Q: The target is an HPr family phosphocarrier protein from a Deltaproteobacteria bacterium.

Target sequence: MQTIERELTVLNKFGLHARSAATIVKELNKYKSKVVLKKGDAVVDGKSILDIITLNCPKGSRIVAEITGEDAADAIKALTELFANRFGEE

Starting nanobody, numbered sequentially along the chain: DVQLVESGGGLVQPGGSLRLSCAASGRTSSNAAAGWFRQAPGKAREFVVAIGRRGNIVDAVSLEGRFTISRDNAKNTVYLQINSLRPEDTAVYYCASSGPYDKDTGRNLGDDDYWGQGTLVTVSS

The predicted pose of the binder on its target:
């Protein structure tokens, strides 16, 4: 079982909010891997829309994704693309 | 498992107010994240307001602060106060709650967030 960690930067105008959080959860639910998101002392389940919405990640925030599972490489690639594409928003 | 039951919906006039309740039972946690979403007919489910595990509140900017979340941990109940109601607020309102975070698995207990069955709010002139 493999764990991949990657730092991701929030680039979209409104940050991690309801729409971007839903986009993240919808994408991550395609993978069996467990996803943990970390910001400072906060450690949350990356497949929980409520935890992402309340994580407080405005534009410019840096978070660490820790992904564990057989499809972890695919999951981190998908998540990285979402962050890079600003979740399809400005 | 956690079960969520919304109540307090009904027919109201524009400009009125309504308070919705979301009672939680089962394997509840006093520090669960909780929130309110709504779905108007033919539209996608829309975020309204949430309260995080540390009590921080996040609301949808487009709703201009007309929706206030609160929580009574002694009653395992989360509330939504809706003020200055408008016809476009007509929707089924759902509450949601997270399970306790499990550090060993990296997942919340129950895996997915929990959702109620919804309560209908109708705003008509």
């Amino acid at each position: 079982m493999q764990t991949i960690e990657r730092e991701l930067t929030v680039l979209n105008k409104f940050g991690l909010h309801a729409r971007s959080a839903a986009t993240i959860v919808k994408e991550l639910n395609k993978y069996k891997s467990k996803v943990v998101l970390k910001k400072g002392d906060a450690v949350v389940d990356g497949k929980s829309i409520l935890d992402i919405i309340t994580l407080n990640c405005p534009k410019g925030s840096r978070i660490v994704a820790e992904i564990t599972g057989e499809d972890a490489a695919d999951a981190i690639k998908a998540l990285t693309e979402l962050f890079a594409n600003r979740f399809g928003e400005e | 498992d956690v079960q969520l039951v919304e109540s307090g919906g009904g027919l109201v006039q524009p400009g009125g107010s309504l308070r919705l309740s979301c009672a939680a039972s089962g394997r509840t946690s006093s520090n669960a994240a909780a929130g309110w979403f709504r779905q108007a007919p033919g539209k996608a489910r829309e975020f309204v307001v949430a309260i995080g595990r540390r009590g921080n509140i996040v609301d949808a900017v487009s709703l201009e602060g007309r929706f206030t979340i609160s929580r009574d941990n002694a009653k395992n109940t989360v509330y939504l106060q809706i003020n200055s109601l408008r016809p476009e607020d007509t929707a089924v309102y759902y509450c949601a709650s997270s399970g306790p975070y499990d550090k060993d698995t990296g997942r919340n207990l129950g895996d997915d967030d929990y959702w109620g069955q919804g309560t209908l709010v109708t705003v008509s002139s």

All structures and binding effects here are model predictions, not laboratory measurements.

What does the first candidate, Y101F in the binder's CDR3, do?

A: Predicted binding is essentially unchanged, so the starting design remains the parent. Tyrosine lies against the target's strand residues V43, V44 and D45, and phenylalanine keeps those contacts while adding V36. The hydroxyl appears dispensable on this valine-rich patch.

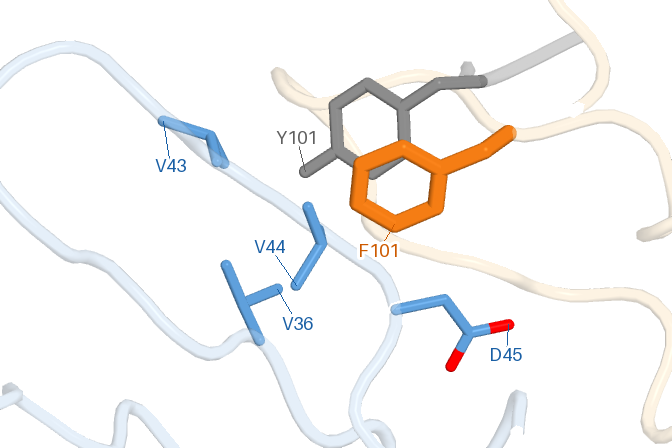
Y101F beside target V36, V43, V44 and D45, with the old side chain gray, the new one orange and target residues blue. Only one of the repeated predictions is pictured each time, with dashes for its possible hydrogen bonds; the text follows the consensus of the predictions, so the two can differ.

Q: What about Y101F together with G35R in CDR1 and G106N and N108R in CDR3?

A: This candidate is a far poorer predicted binder, with no reliable pose. In the parent, binder G35 grazes target L50, G106 skirts the strands, and N108 hydrogen-bonds to target D45 and D51. Larger side chains may not fit, but no single mutation can be blamed.

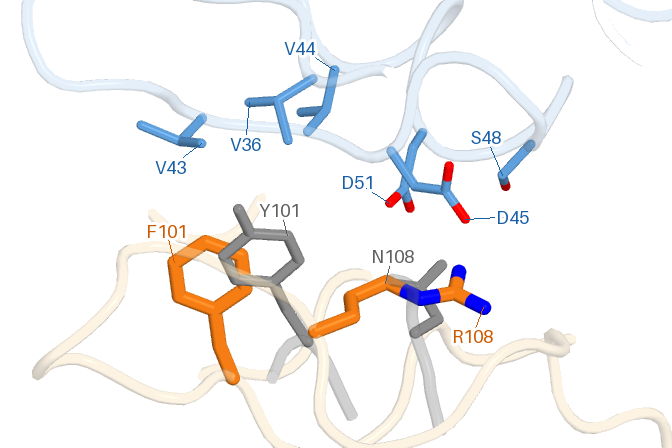
N108R and Y101F near target V36, V43, V44, D45, S48 and D51.

Q: And G52Q alone, in CDR2?

A: It is expected to reduce affinity sharply. Glycine only brushes the target's helix at T54, whereas glutamine presses against that residue and hydrogen-bonds to its backbone. Binder N56 and V58 both lose their hold on T54, so the new side chain seems to displace existing contacts.

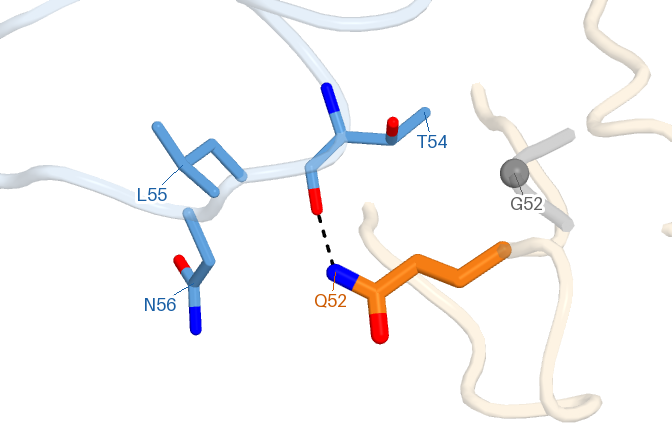
G52Q with target T54, L55 and N56.

Q: How does R53K in CDR2 fare with G106E and R107K in CDR3?

A: The combination is computed to be about neutral, and the parent stays. Binder K53 preserves the salt bridge to target D51. R107 has a salt bridge to target D45 but also sits near the positive K47, while neither K107 nor E106 makes lasting contact. Losing an attraction and a repulsion together may roughly balance.

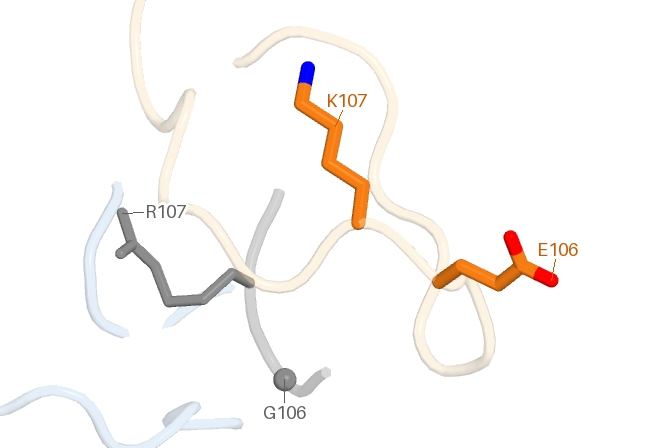
R107K and G106E, with the old binder overlaid on the new pose and no target residue close enough to show.

Q: What happens with R53I, D102I, K103R and R107E?

A: Predicted affinity hardly moves, although the pose shifts. The binder's salt bridges to target D51 and D45 disappear, Y101 leaves its strand patch, and I102 and R103 merely graze target K34. Binder R54 gains a hydrogen bond to the backbone of target D41. These contacts do not readily explain the tie, and the parent is retained.

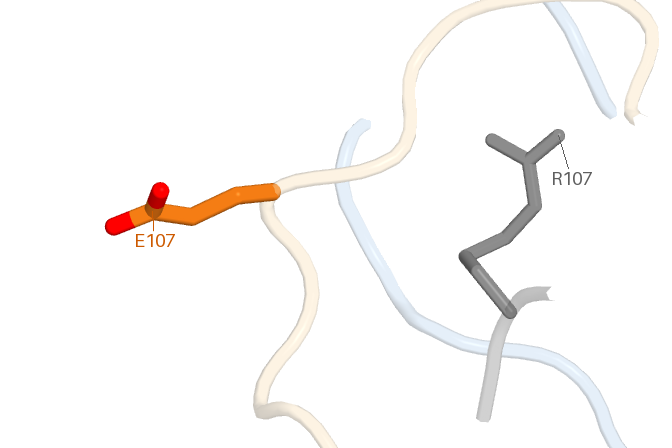
R107E, with the old binder overlaid on the new pose and no target residue within drawing range.

Q: What is the effect of T105G in CDR3?

A: No real change in binding is predicted, so it is not adopted. Threonine has only a glancing contact with target K34, and glycine has no steady one, suggesting that this side chain contributes little.

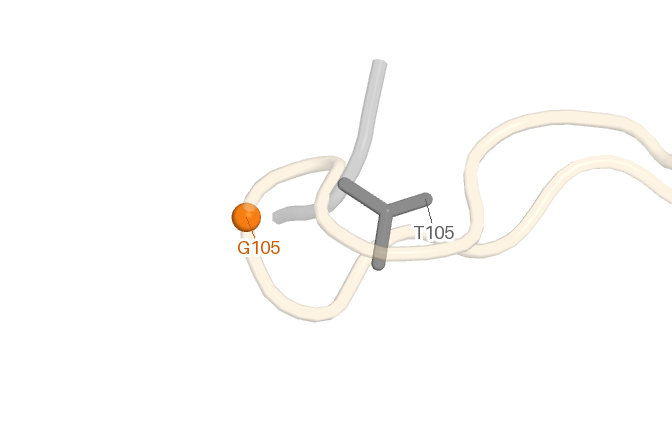
T105G, with the old binder superimposed on the new pose and no target residue near enough to appear.

Q: Suppose A50F and R53K in CDR2 join Y101W and R107Y?

A: That set is computed to be strongly unfavorable, and no dependable pose emerges. Binder A50 sits just beside target L50 and T54, where a phenyl ring could crowd the helix. R107's salt-bridging charge also goes, and the individual effects cannot be separated.

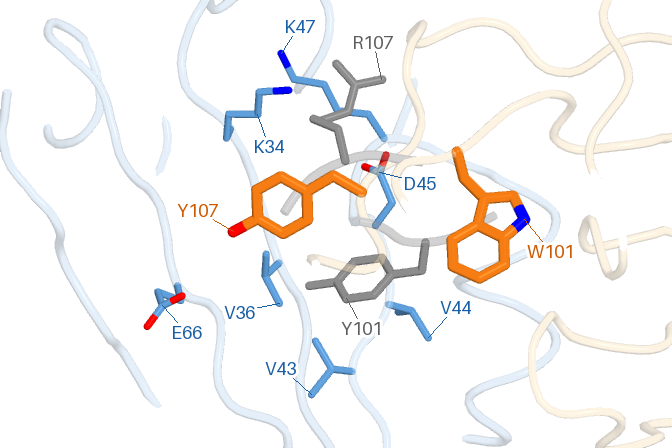
R107Y and Y101W near target K34, V36, V43, V44, D45, K47 and E66.

Q: How about G35L with the CDR3 mutations S98G and G106R?

A: A large drop in affinity is expected, and the complex cannot be placed with confidence. The parent's G35 and S98 lie lightly against target L50, and G106 borders target V36 and D45. Replacing the glycines may cost needed space or backbone freedom.

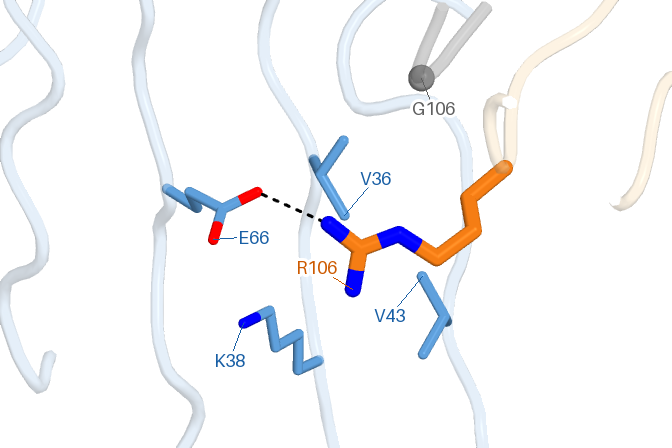
G106R near target V36, K38, V43 and E66.

Q: What comes of A33L in CDR1, N56E in CDR2 and S97T in CDR3?

A: The result is a much poorer predicted binder. Leucine covers target L50, D51 and T54, which alanine hardly reaches, while position 97 stays marginal. However, binder E56 lacks asparagine's hydrogen bond to the backbone of target T54, and V58 loses its contact there. As with G52Q, extra bulk at the helix accompanies a loss of existing contacts.

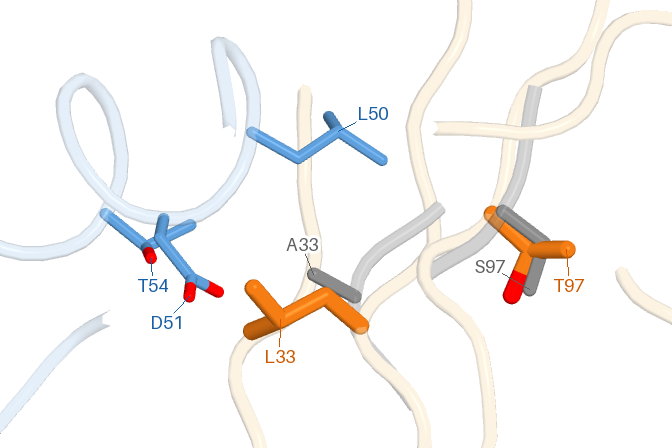
A33L and S97T with target L50, D51 and T54.

Q: And N56Q, V58N and S97P?

A: These are computed to be very unfavorable together, leaving no trustworthy pose. They lengthen the binder's hydrogen-bonding partner for target T54 and make the valine resting on target I53 and T54 polar. Proline may also distort the base of CDR3, so the cause is uncertain.

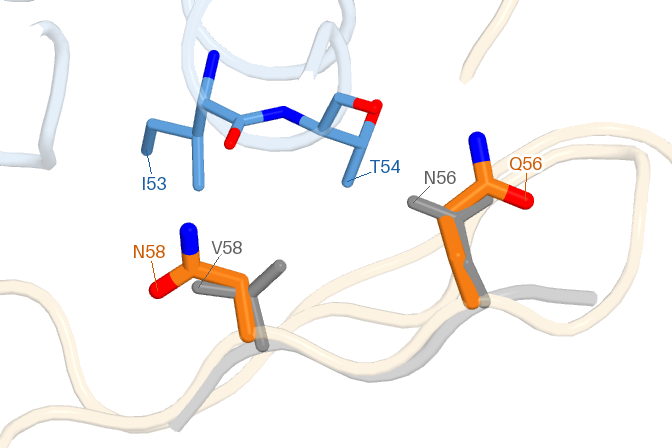
V58N and N56Q beside target I53 and T54, with the variant overlaid on the earlier pose.

Q: What do K103P, R107E and D112H do in CDR3?

A: They are expected to enhance affinity, and this candidate becomes the parent. Binder D112 has no steady contact, but histidine hydrogen-bonds to target D45 and lies against D45, K47 and S48. E107 gives up arginine's salt bridge and its closeness to target K47, N108 loses several contacts, and P103 makes no stable one. Histidine plausibly suits the acidic D45 better than aspartate does, though it is not tested alone.

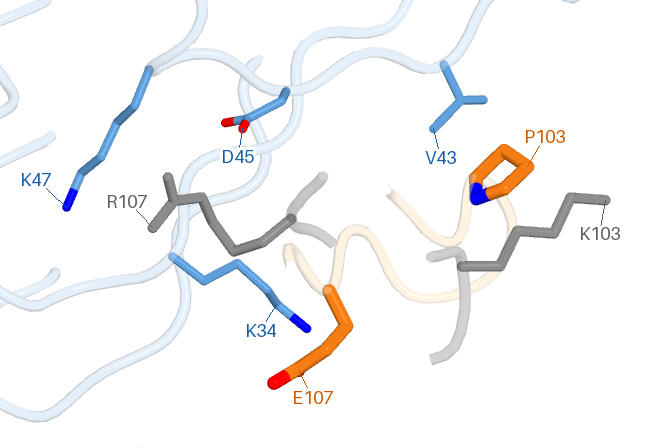
R107E and K103P with target K34, V43, D45 and K47.

Q: On that parent, what about G35R, N56I, S98A and N108Q?

A: Binding is predicted to be far weaker, without a credible pose. Isoleucine has no side-chain group to hydrogen-bond to target T54, and positions 98 and 108 change beside target D51 and D45. Arginine also replaces a glycine near the hydrophobic target L50. Any of these could contribute.

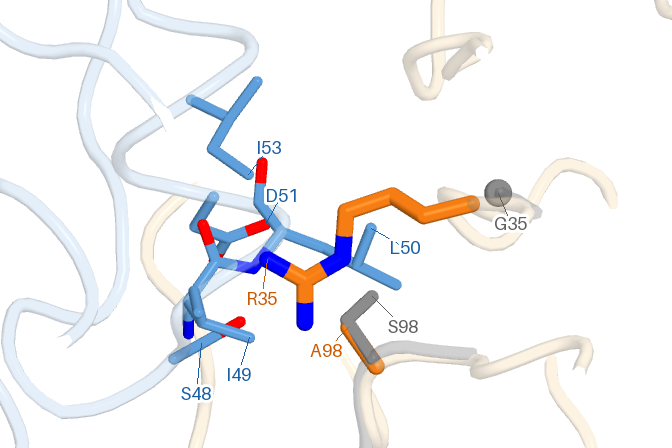
G35R and S98A near target S48, I49, L50, D51 and I53, with the variant overlaid on the earlier pose.

Q: What does Y101W do by itself?

A: It is computed to be favorable and is carried forward. In this parent, tyrosine contacts target V44 and D45, while tryptophan also reaches V36 and V43. Broader coverage of the valines probably helps.

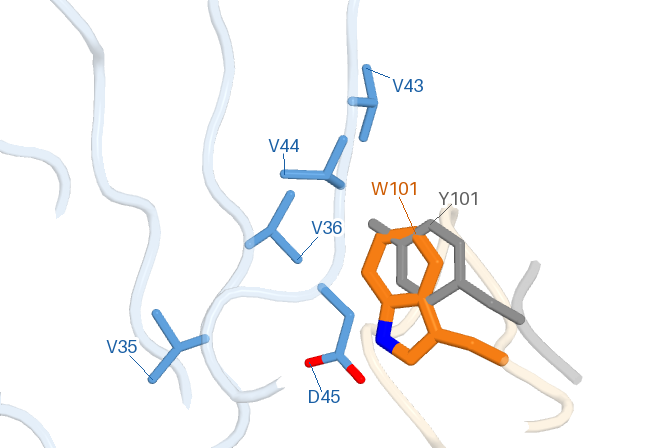
Y101W against target V35, V36, V43, V44 and D45.

Q: And then W101F?

A: The two are comparable predicted binders, so tryptophan stays. Phenylalanine covers the same target residues, and binder T105 and N108 gain hydrogen bonds to target K34 and D45. Ring size alone is an unlikely explanation at this position, since phenylalanine matches tyrosine in the starting design and tryptophan here.

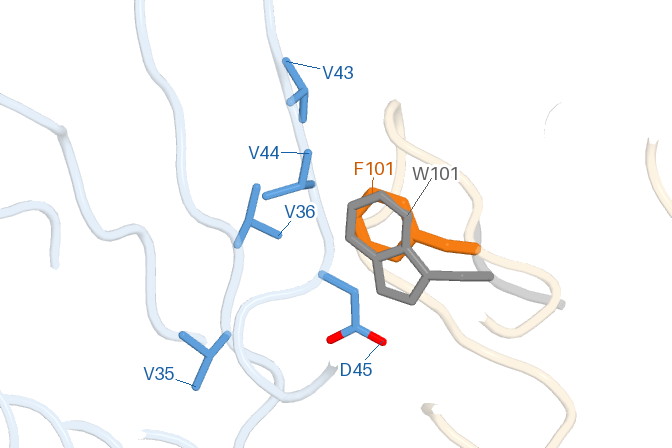
W101F against target V35, V36, V43, V44 and D45.

Q: How does R53K fare alone?

A: It is expected to reduce affinity and is dropped. Lysine keeps the salt bridge to target D51 but loses arginine's close packing against it. The flat guanidinium group may fit better in this parent, although earlier combinations tolerate lysine or isoleucine.

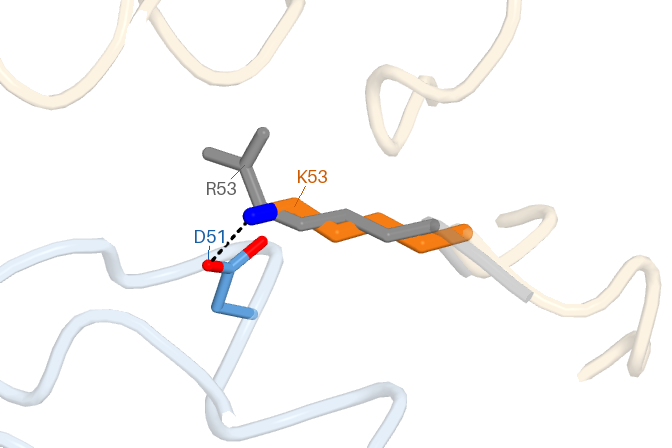
R53K beside target D51.

Q: What about N31T in CDR1 with N108T and D113L in CDR3?

A: Overall the computed effect is negligible, and the parent stands. Positions 31 and 108 have no steady contact before or after. Binder D113 hydrogen-bonds to target S48 and the backbone of I49 and L50, as aspartate often does at the start of a helix. Leucine instead rests against L50, and that hydrophobic contact may offset the lost bonds.

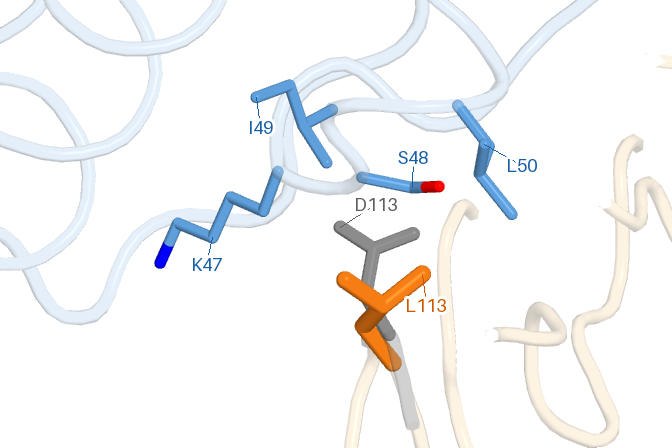
D113L with target K47, S48, I49 and L50.

Q: What does A32S do in CDR1?

A: Affinity is expected to stay about level, so the parent is kept. Neither alanine nor serine engages the target consistently.

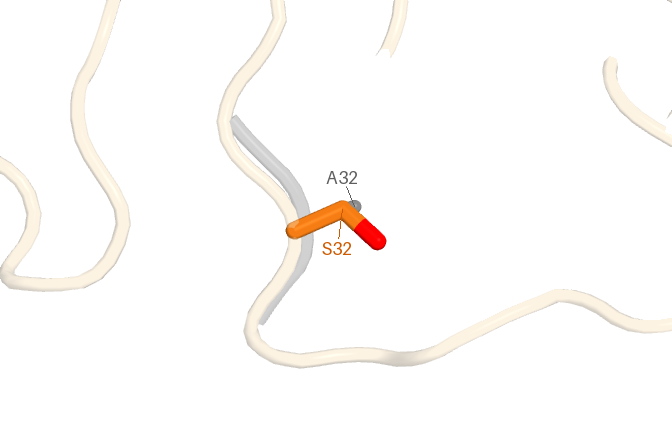
A32S, with no target residue close enough to show.

Q: And A32S combined with A34I, W101F and N108T?

A: This is a better predicted binder and becomes the parent. Binder S32 stays clear of the target, I34 brushes L50 as alanine does, F101 retains the strand patch, and T108 grazes D45. Elsewhere, binder S98 gains a hydrogen bond to target D51 and the T105 backbone gains one to K34, while F47 loses target A18 and A96 loses L50. A34I is the only mutation not tried before and might reposition the loops, but its effect is not isolated.

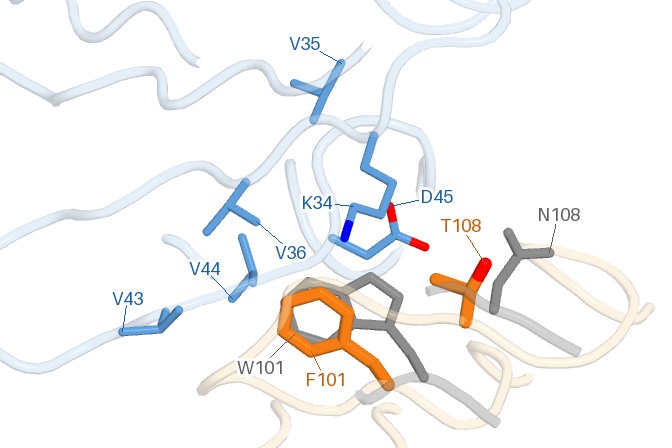
W101F and N108T near target K34, V35, V36, V43, V44 and D45.

Q: What happens when P103K restores the original lysine?

A: The reversal is computed to be neutral, so proline stays. Both residues lie against target V43, suggesting that proline's rigidity is not essential here.

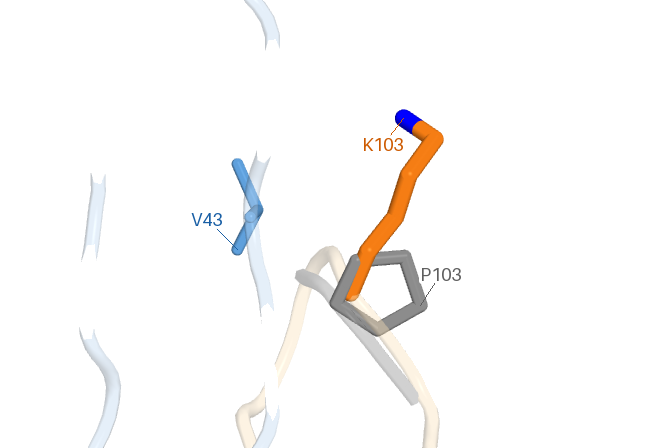
P103K beside target V43.

Q: Which design is best overall?

A: It is the parent carrying A32S, A34I, Y101F, K103P, R107E, N108T and D112H. It is a far better predicted binder than the starting design, with a confidently modelled interface.

Final sequence: DVQLVESGGGLVQPGGSLRLSCAASGRTSSNSAIGWFRQAPGKAREFVVAIGRRGNIVDAVSLEGRFTISRDNAKNTVYLQINSLRPEDTAVYYCASSGPFDPDTGETLGDHDYWGQGTLVTVSS

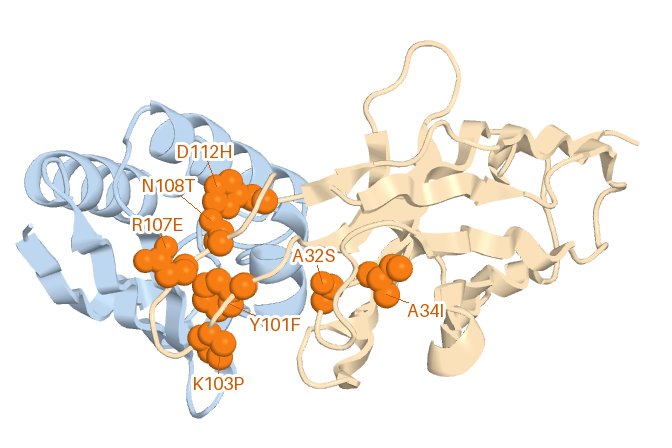
The final complex, with the target pale blue, the binder pale orange and side chains that differ from the start as orange spheres.

Q: What does this target want from a binder?

A: The predictions favor hydrophobic cover on two surfaces. Target L50 and I53 are met by binder A33 and the framework's F37 and F47. The strand patch of target V36, V43, V44 and D45 takes an aromatic ring at binder 101, with phenylalanine or tryptophan serving in the later designs.

Around these, the favored design has polar partners. Binder R53, preferred over lysine when changed alone, joins S98 at target D51. H112 meets target D45, E107 forms a salt bridge with target K34, and binder N56 hydrogen-bonds to the backbone of target T54, with V58 alongside. D113 caps the target helix, although a combination with leucine there is tolerated.

The predictions argue most directly against glutamine in place of binder G52. Enlarging binder A33, G35 or A50, or replacing binder N56, also looks risky, though only combinations show it. Near the helix, they favor small side chains that leave the existing contacts room to form.